Side-chain requirements for a nanobody against a Kelch repeat protein

The site on this Kelch repeat protein from Trichostrongylus colubriformis posed a problem of mixed chemistry. Its strands and loops placed aliphatic and aromatic side chains beside charged groups and exposed backbone, so a binder had to cover nonpolar surface without leaving buried polar atoms unpaired. All structures and binding outcomes described here were computed rather than measured.

The target sequence was: MRFDDSNTSFHMKMDSILPYDVEGQCCALHNGYIYIIGGYDGISVTDTIVRYSISDKSSEVLPTRLSTARENHVCEVIFDRYVVVMAGWDGRQALDSVEIFKIIEESPYLIPTGIELSLCQSRNRPASVSIDL

The starting nanobody, numbered sequentially along its chain, was: QVQLVESGGGLVQAGGSLRLSCAASGFTFSLFGMHWYRQAPGKEREWVAAISARGRNTHYADSVKGRFTISRDNAKNTVYLQMNSLKPEDTAVYYCNVITLSRSGILTEYWGQGTQVTVSS

Predicted complex (target, then binder):
Amino acid sequence: MRFDDSNTSFHMKMDSILPYDVEGQCCALHNGYIYIIGGYDGISVTDTIVRYSISDKSSEVLPTRLSTARENHVCEVIFDRYVVVMAGWDGRQALDSVEIFKIIEESPYLIPTGIELSLCQSRNRPASVSIDL
Amino acid sequence: QVQLVESGGGLVQAGGSLRLSCAASGFTFSLFGMHWYRQAPGKEREWVAAISARGRNTHYADSVKGRFTISRDNAKNTVYLQMNSLKPEDTAVYYCNVITLSRSGILTEYWGQGTQVTVSS
């Protein structure tokens, strides 16, 4: 279902889609839009989220940001409604935090749910993770 | 068992103010962010504002920025929406909303019954 560490060709496509250079981001696809989340922009680990329209071939930097800037994290769309963003690296340490956003059809398109939870173990570059609650 | 009960709606003249409240029960209020939505006649429900579990982060729809303030009192299990400089376009049913996560990993979205706000010109 998800790309586990096979990001090389997708990374090259993302360079042509984004309004800035970035690597180590995660991507979530929902209803013809790609949400490009976080990463390292060559200067810093970023908390930026970009919404790319596949049909329009255009992008928009969202007003919503990660609460923690991260790269090499994992993101996933669940229940066709939520983007889950977990783990990664903030420039100083591996992260155990999880952020969950609800997808809505009007700006800001991603709303933080405000759910606070952590993984059992911090991970940089997770292939997959389990959430214990 | 989860309940969200909105109050404070009513009729107000354009330029006026209202404060909405949402009393929450049946879940650990301080662990989850709270949201306000609204639905105008003939329109789809739209998001208005969000506040993080501890109240440190707030977010607003562009149409209400600078006029509306979301806040919460975790001791009272209540979220508020202070609405200032009201416009006829703000006329809608206002809903309180929470998304909870169970220990088994189930996300569940809950809605209140709504409170009517009517802004006359």

Each variant was made from, and compared with, the best design so far, termed the working design. Mutations were carried forward only when the variant improved on it.

The first variant combined p.Gly33Tyr in CDR1 with p.Arg54Tyr in CDR2. Gly33 had hydrogen-bonded to target Gly114, backbone to backbone, and Arg54 had formed a salt bridge with target Glu116. Once both were introduced, the nanobody became a far weaker predicted binder. No reliable complex emerged, leaving crowding and loss of the ion pair as possible causes.

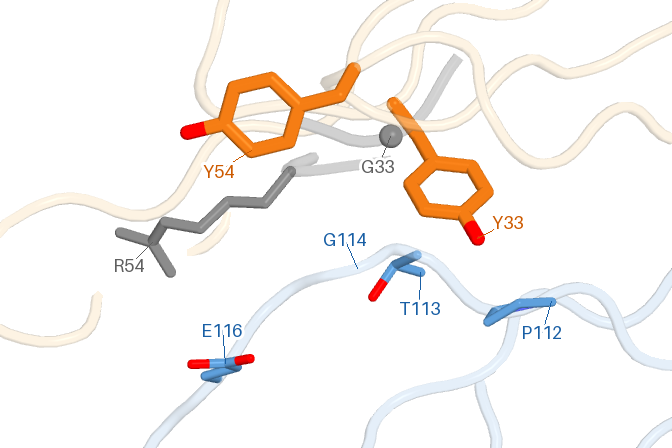
Mutations p.Gly33Tyr and p.Arg54Tyr, with old side chains gray, new ones orange, and target Pro112, Thr113, Gly114 and Glu116 blue. Throughout, dashed lines are the polar contacts of just the one model drawn; the discussion ignores those that don't recur across predictions.

Mutations p.Ala53Ile and p.Arg103Lys replaced a CDR2 alanine lying against target Glu116 and a CDR3 arginine resting on target Leu133. The pair was predicted to make the nanobody bind far worse. Its placement became uncertain; the branched isoleucine may have been too large, but the two effects were not separated.

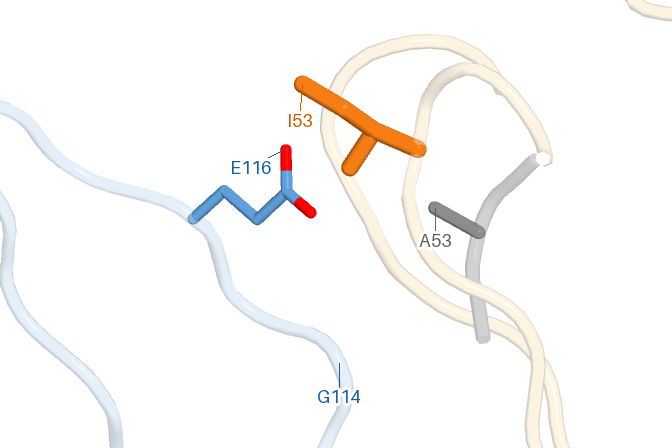
Mutation p.Ala53Ile beside target Gly114 and Glu116.

In CDR2, p.Asn57Arg altered a residue with no consistent target contact. This variant was expected to gain affinity and became the working design. Arg57 lay against target Ser67 and hydrogen-bonded to its backbone, suggesting that the longer side chain spanned a gap that asparagine could not.

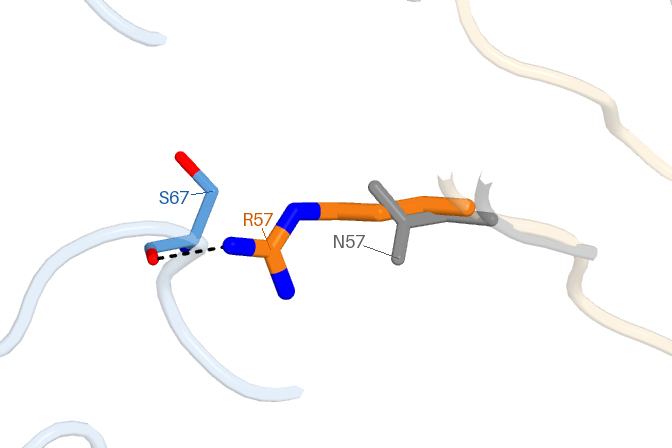
Mutation p.Asn57Arg beside target Ser67.

Applied alone, p.Arg54Tyr replaced the arginine paired with target Glu116. It was computed to be detrimental to binding. Tyr54 only grazed the glutamate, so a salt bridge had apparently been surrendered for little in return.

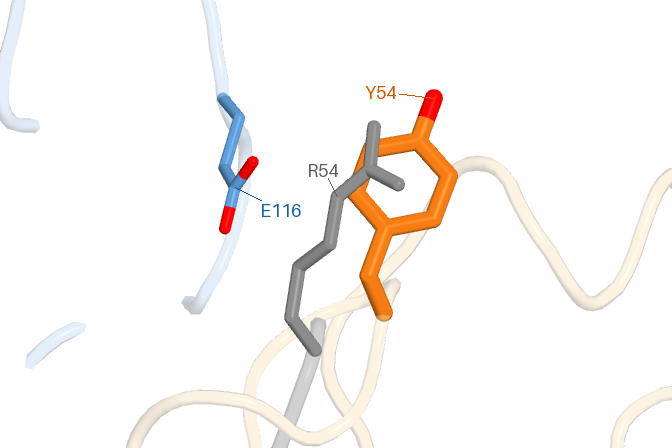
Mutation p.Arg54Tyr beside target Glu116.

The next variant joined p.Arg56Asp in CDR2 to p.Gly105Leu in CDR3. Arg56 had marginal contact with target Glu116, as did Gly105 with target Phe79 and Leu133. With both in place, modelled binding became neither appreciably tighter nor weaker. Asp56 found no lasting partner, while Leu105 settled against Leu133. These peripheral changes may have been unimportant or may have cancelled.

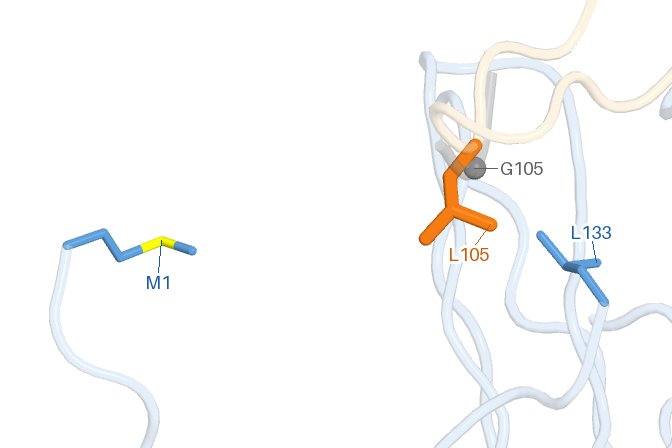
Mutation p.Gly105Leu with target Met1 and Leu133.

Within CDR3, p.Ser104Thr changed a serine that skimmed target Leu133, and p.Glu109Gln neutralized the salt-bridge partner of target Lys102. Together they made predicted binding far worse. No dependable pose was obtained. Loss of the charge pair was a plausible cause, although the added bulk of threonine could not be excluded.

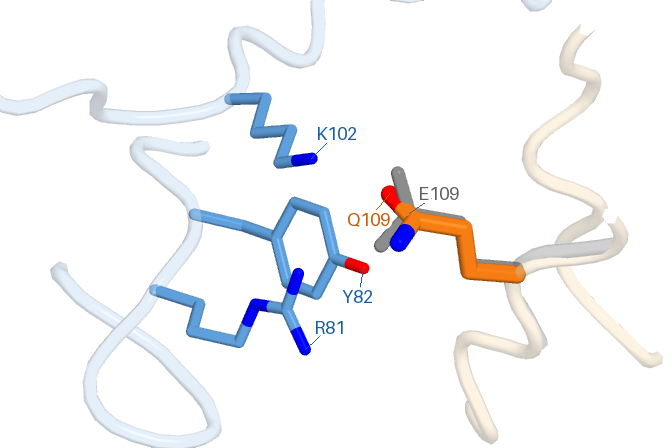
Mutation p.Glu109Gln, laid onto the earlier design's pose, with target Arg81, Tyr82 and Lys102.

Mutations p.Phe32His and p.Gly105Gln affected a CDR1 ring packed against target Ile115 and the glycine bordering target Phe79 and Leu133. The variant was predicted to suffer a large loss of affinity, and its contacts could not be assigned. Since position 105 had accepted leucine, suspicion fell on histidine as a more polar partner for Ile115, though glutamine might also have contributed.

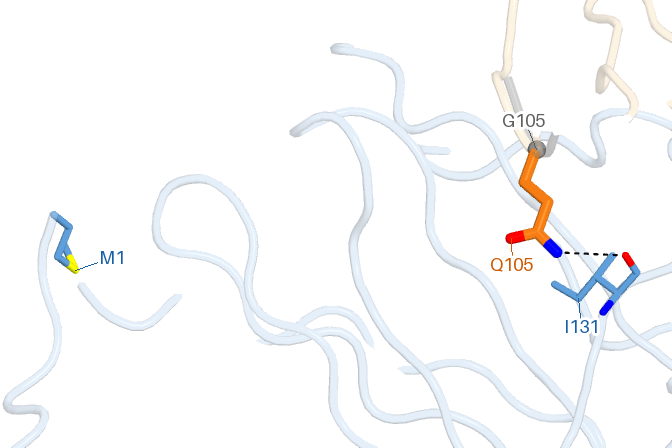
Mutation p.Gly105Gln with target Met1 and Ile131.

Mutation p.Arg54Tyr was then combined with p.Gly55Ser, replacing the arginine paired with target Glu116 and a glycine without a regular contact. The combination was computed to benefit binding, and both entered the working design. Tyr54 packed against Glu116, which formed hydrogen bonds with the backbones of both new residues and the Ser55 hydroxyl. Binder Ser52 also bonded to Glu116 and lay against target Gly114, whose backbone now paired with that of binder Ala53. Because tyrosine alone had been unfavorable, Ser55 appeared to enable a polar network that outweighed the lost salt bridge.

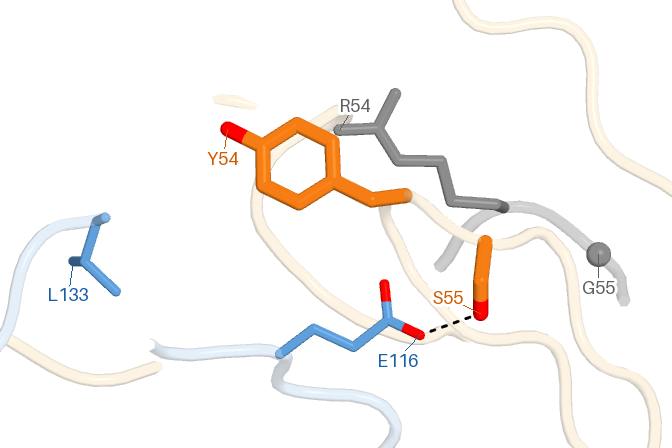
Mutations p.Arg54Tyr and p.Gly55Ser with target Glu116 and Leu133.

In the same loop, p.Ala53Ser and p.Tyr54Val altered the residues engaging target Gly114 and Glu116, respectively. After their introduction, predicted binding stayed about the same, and neither was retained. Ser53 added hydrogen bonds to Glu116 and the Gly114 backbone, while Val54 preserved the packing and backbone bond of tyrosine. An aromatic ring thus seemed dispensable, although opposing effects could have been masked.

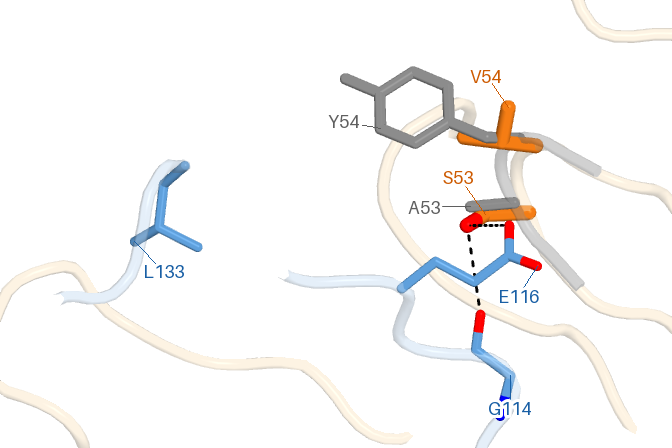
Mutations p.Ala53Ser and p.Tyr54Val with target Gly114, Glu116 and Leu133.

Mutation p.Arg57His shortened the residue bonded to the target Ser67 backbone, and the accompanying p.Leu107Val shortened a CDR3 leucine nestled among target Ile78, Phe79 and Tyr82. In the calculations, they made the nanobody bind far worse. No convincing arrangement remained. Both positions may have depended on reach, but neither mutation was examined alone.

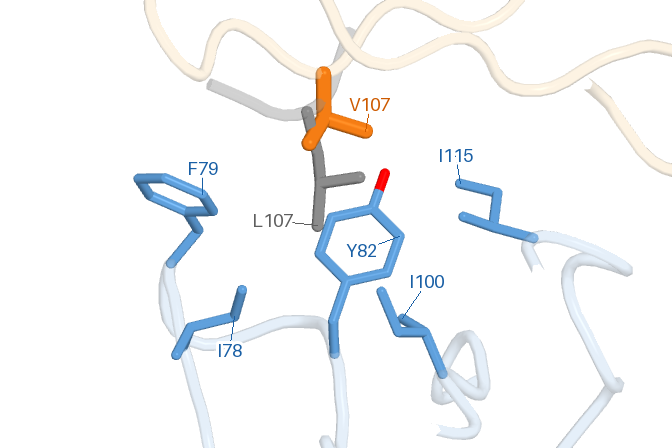
Mutation p.Leu107Val with target Ile78, Phe79, Tyr82, Ile100 and Ile115.

The single mutation p.His35Thr replaced a CDR1 histidine that lay against target Thr113 and hydrogen-bonded to the backbone there and at Pro112. The variant was expected to lose a great deal of affinity. Thr35 scarcely reached Pro112, suggesting that a short hydroxyl side chain could not reproduce the bonding and packing of the imidazole ring.

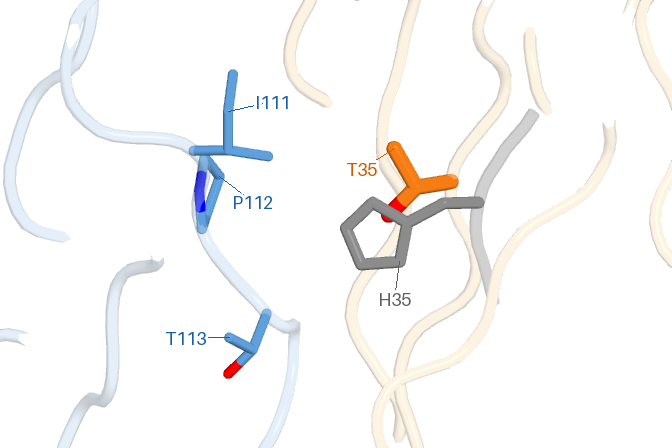
Mutation p.His35Thr with target Ile111, Pro112 and Thr113.

Another variant carried p.Ala53Asp, at the backbone link to target Gly114, and p.Leu101Phe, at a CDR3 contact with target Ile115 and Leu117. It was predicted to be highly detrimental to binding. Phe101 kept those contacts and added target Ile131, but Asp53 lay near the like charge of target Glu116. The pose shifted, bringing binder Glu46 near target Glu106 and breaking the contacts of binder Ser52 and the backbone bond of Tyr54. Repulsion was a likely cause, possibly compounded by the larger ring.

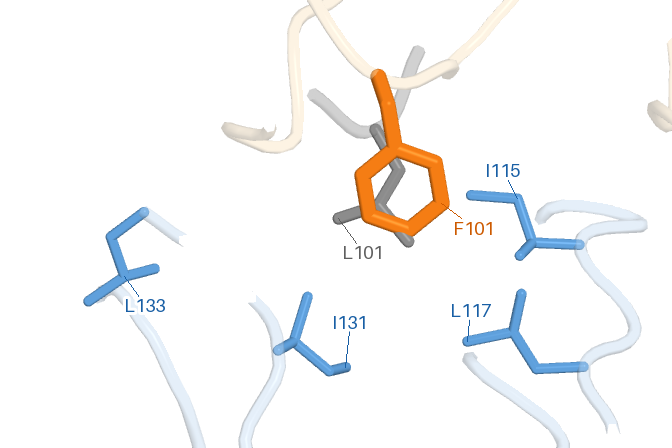
Mutation p.Leu101Phe with target Ile115, Leu117, Ile131 and Leu133.

Mutation p.Leu31Asp, at a CDR1 position without a stable contact, was paired with p.Ala53Ser, at the backbone link to target Gly114. With both introduced, the nanobody became a tighter predicted binder and the new working design. Ser53 kept that link and added hydrogen bonds to the Gly114 backbone and target Glu116, while Asp31 remained unengaged. The same serine bonds had brought no net gain alongside Val54, so the contacts did not fully explain the improvement.

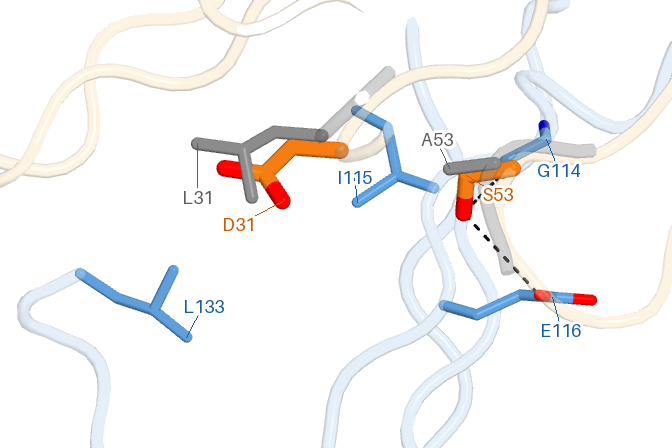
Mutations p.Ala53Ser and p.Leu31Asp with target Gly114, Ile115, Glu116 and Leu133.

On its own, p.Gly33Tyr enlarged a glycine that now lightly contacted target Thr113, Gly114 and Ile115. It made modelled binding far worse. No credible pose was found, consistent with there being no room for a ring so near the target backbone.

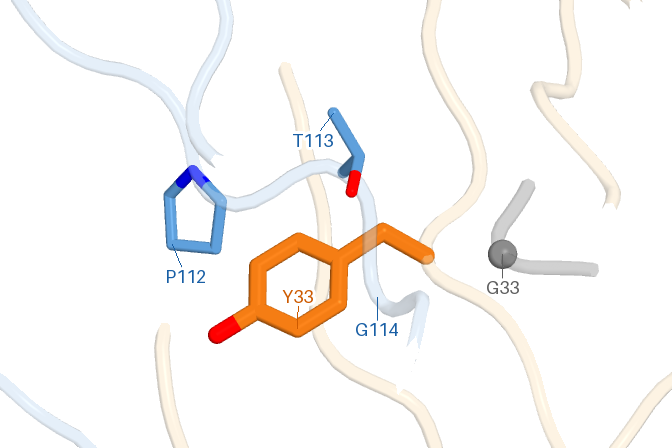
Mutation p.Gly33Tyr with target Pro112, Thr113 and Gly114.

In CDR3, p.Thr100Val and p.Arg103Ser changed a threonine lacking a persistent contact and an arginine that brushed target Asp132. The variant was expected to keep roughly the affinity of the working design and was not adopted. Neither new residue engaged the target consistently, suggesting that these side chains contributed little.

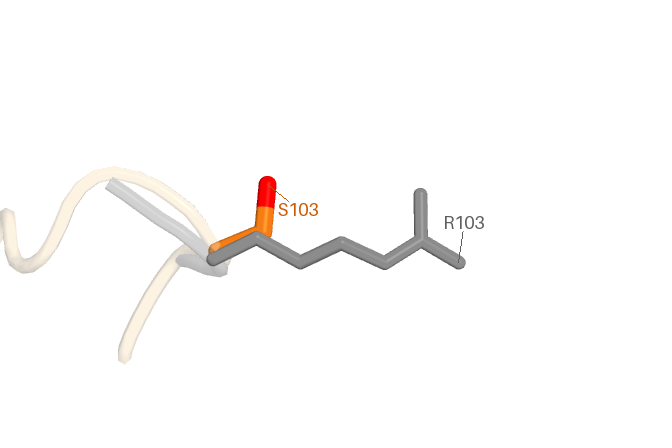
Mutation p.Arg103Ser, with no target residue near enough to be drawn.

Mutations p.Gly33Asn and p.Ser104Lys replaced the glycine skirting target Thr113 to Ile115 and a serine at the edge of target Asp132. They were computed to be strongly detrimental to binding. The nanobody could not be placed with confidence. This matched the other replacements of Gly33 and suggested a need for glycine, although the lysine's role remained unresolved.

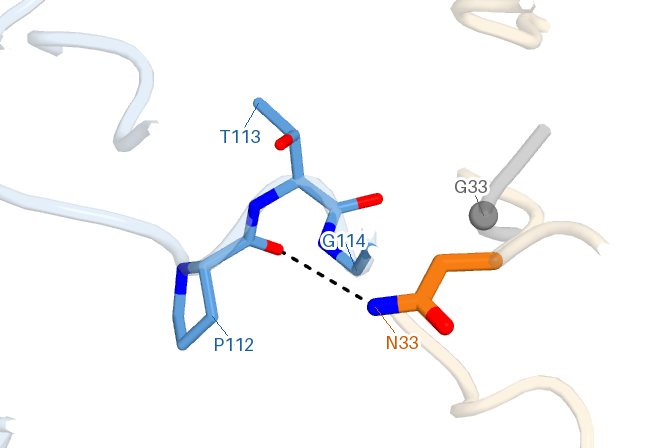
Mutation p.Gly33Asn with target Pro112, Thr113 and Gly114.

The best design overall carried p.Leu31Asp, p.Ala53Ser, p.Arg54Tyr, p.Gly55Ser and p.Asn57Arg. Its predicted binding was far better than that of the starting nanobody, and its interface was modelled with moderate confidence.

Its sequence was: QVQLVESGGGLVQAGGSLRLSCAASGFTFSDFGMHWYRQAPGKEREWVAAISSYSRRTHYADSVKGRFTISRDNAKNTVYLQMNSLKPEDTAVYYCNVITLSRSGILTEYWGQGTQVTVSS

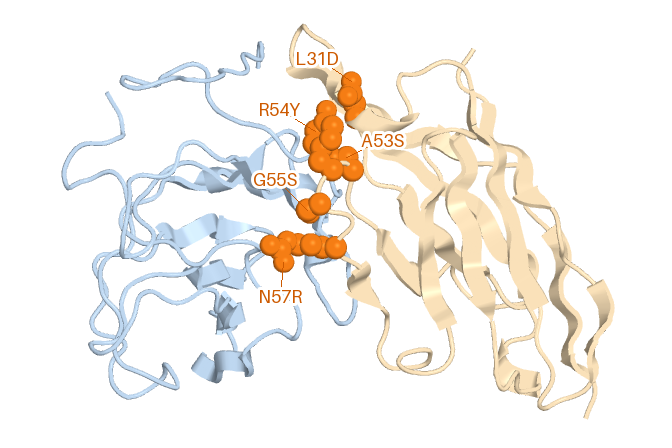
The final complex, with the target pale blue, the binder pale orange and side chains differing from the start as orange spheres.

Taken together, the predictions favored a binder that followed the target segment from Pro112 to Glu116 closely, with glycine at binder position 33 and histidine at 35. They favored small hydroxyl side chains at 52, 53 and 55 around target Glu116, tyrosine or possibly valine at 54 within that network, and a long donor such as arginine at 57 to reach target Ser67. Nonpolar contact came from binder Phe32, Trp47, Ile99, Leu101 and Leu107, while binder Glu109 and Tyr37 met target Lys102, although none of these was varied alone. Binder positions 56, 100, 103 and 105 appeared more permissive. The predictions argued against bulk at 33 and a short side chain at 35 and, less directly, against a bulky or acidic residue at 53, a more polar ring at 32, shortening at 107 and loss of charge at 109.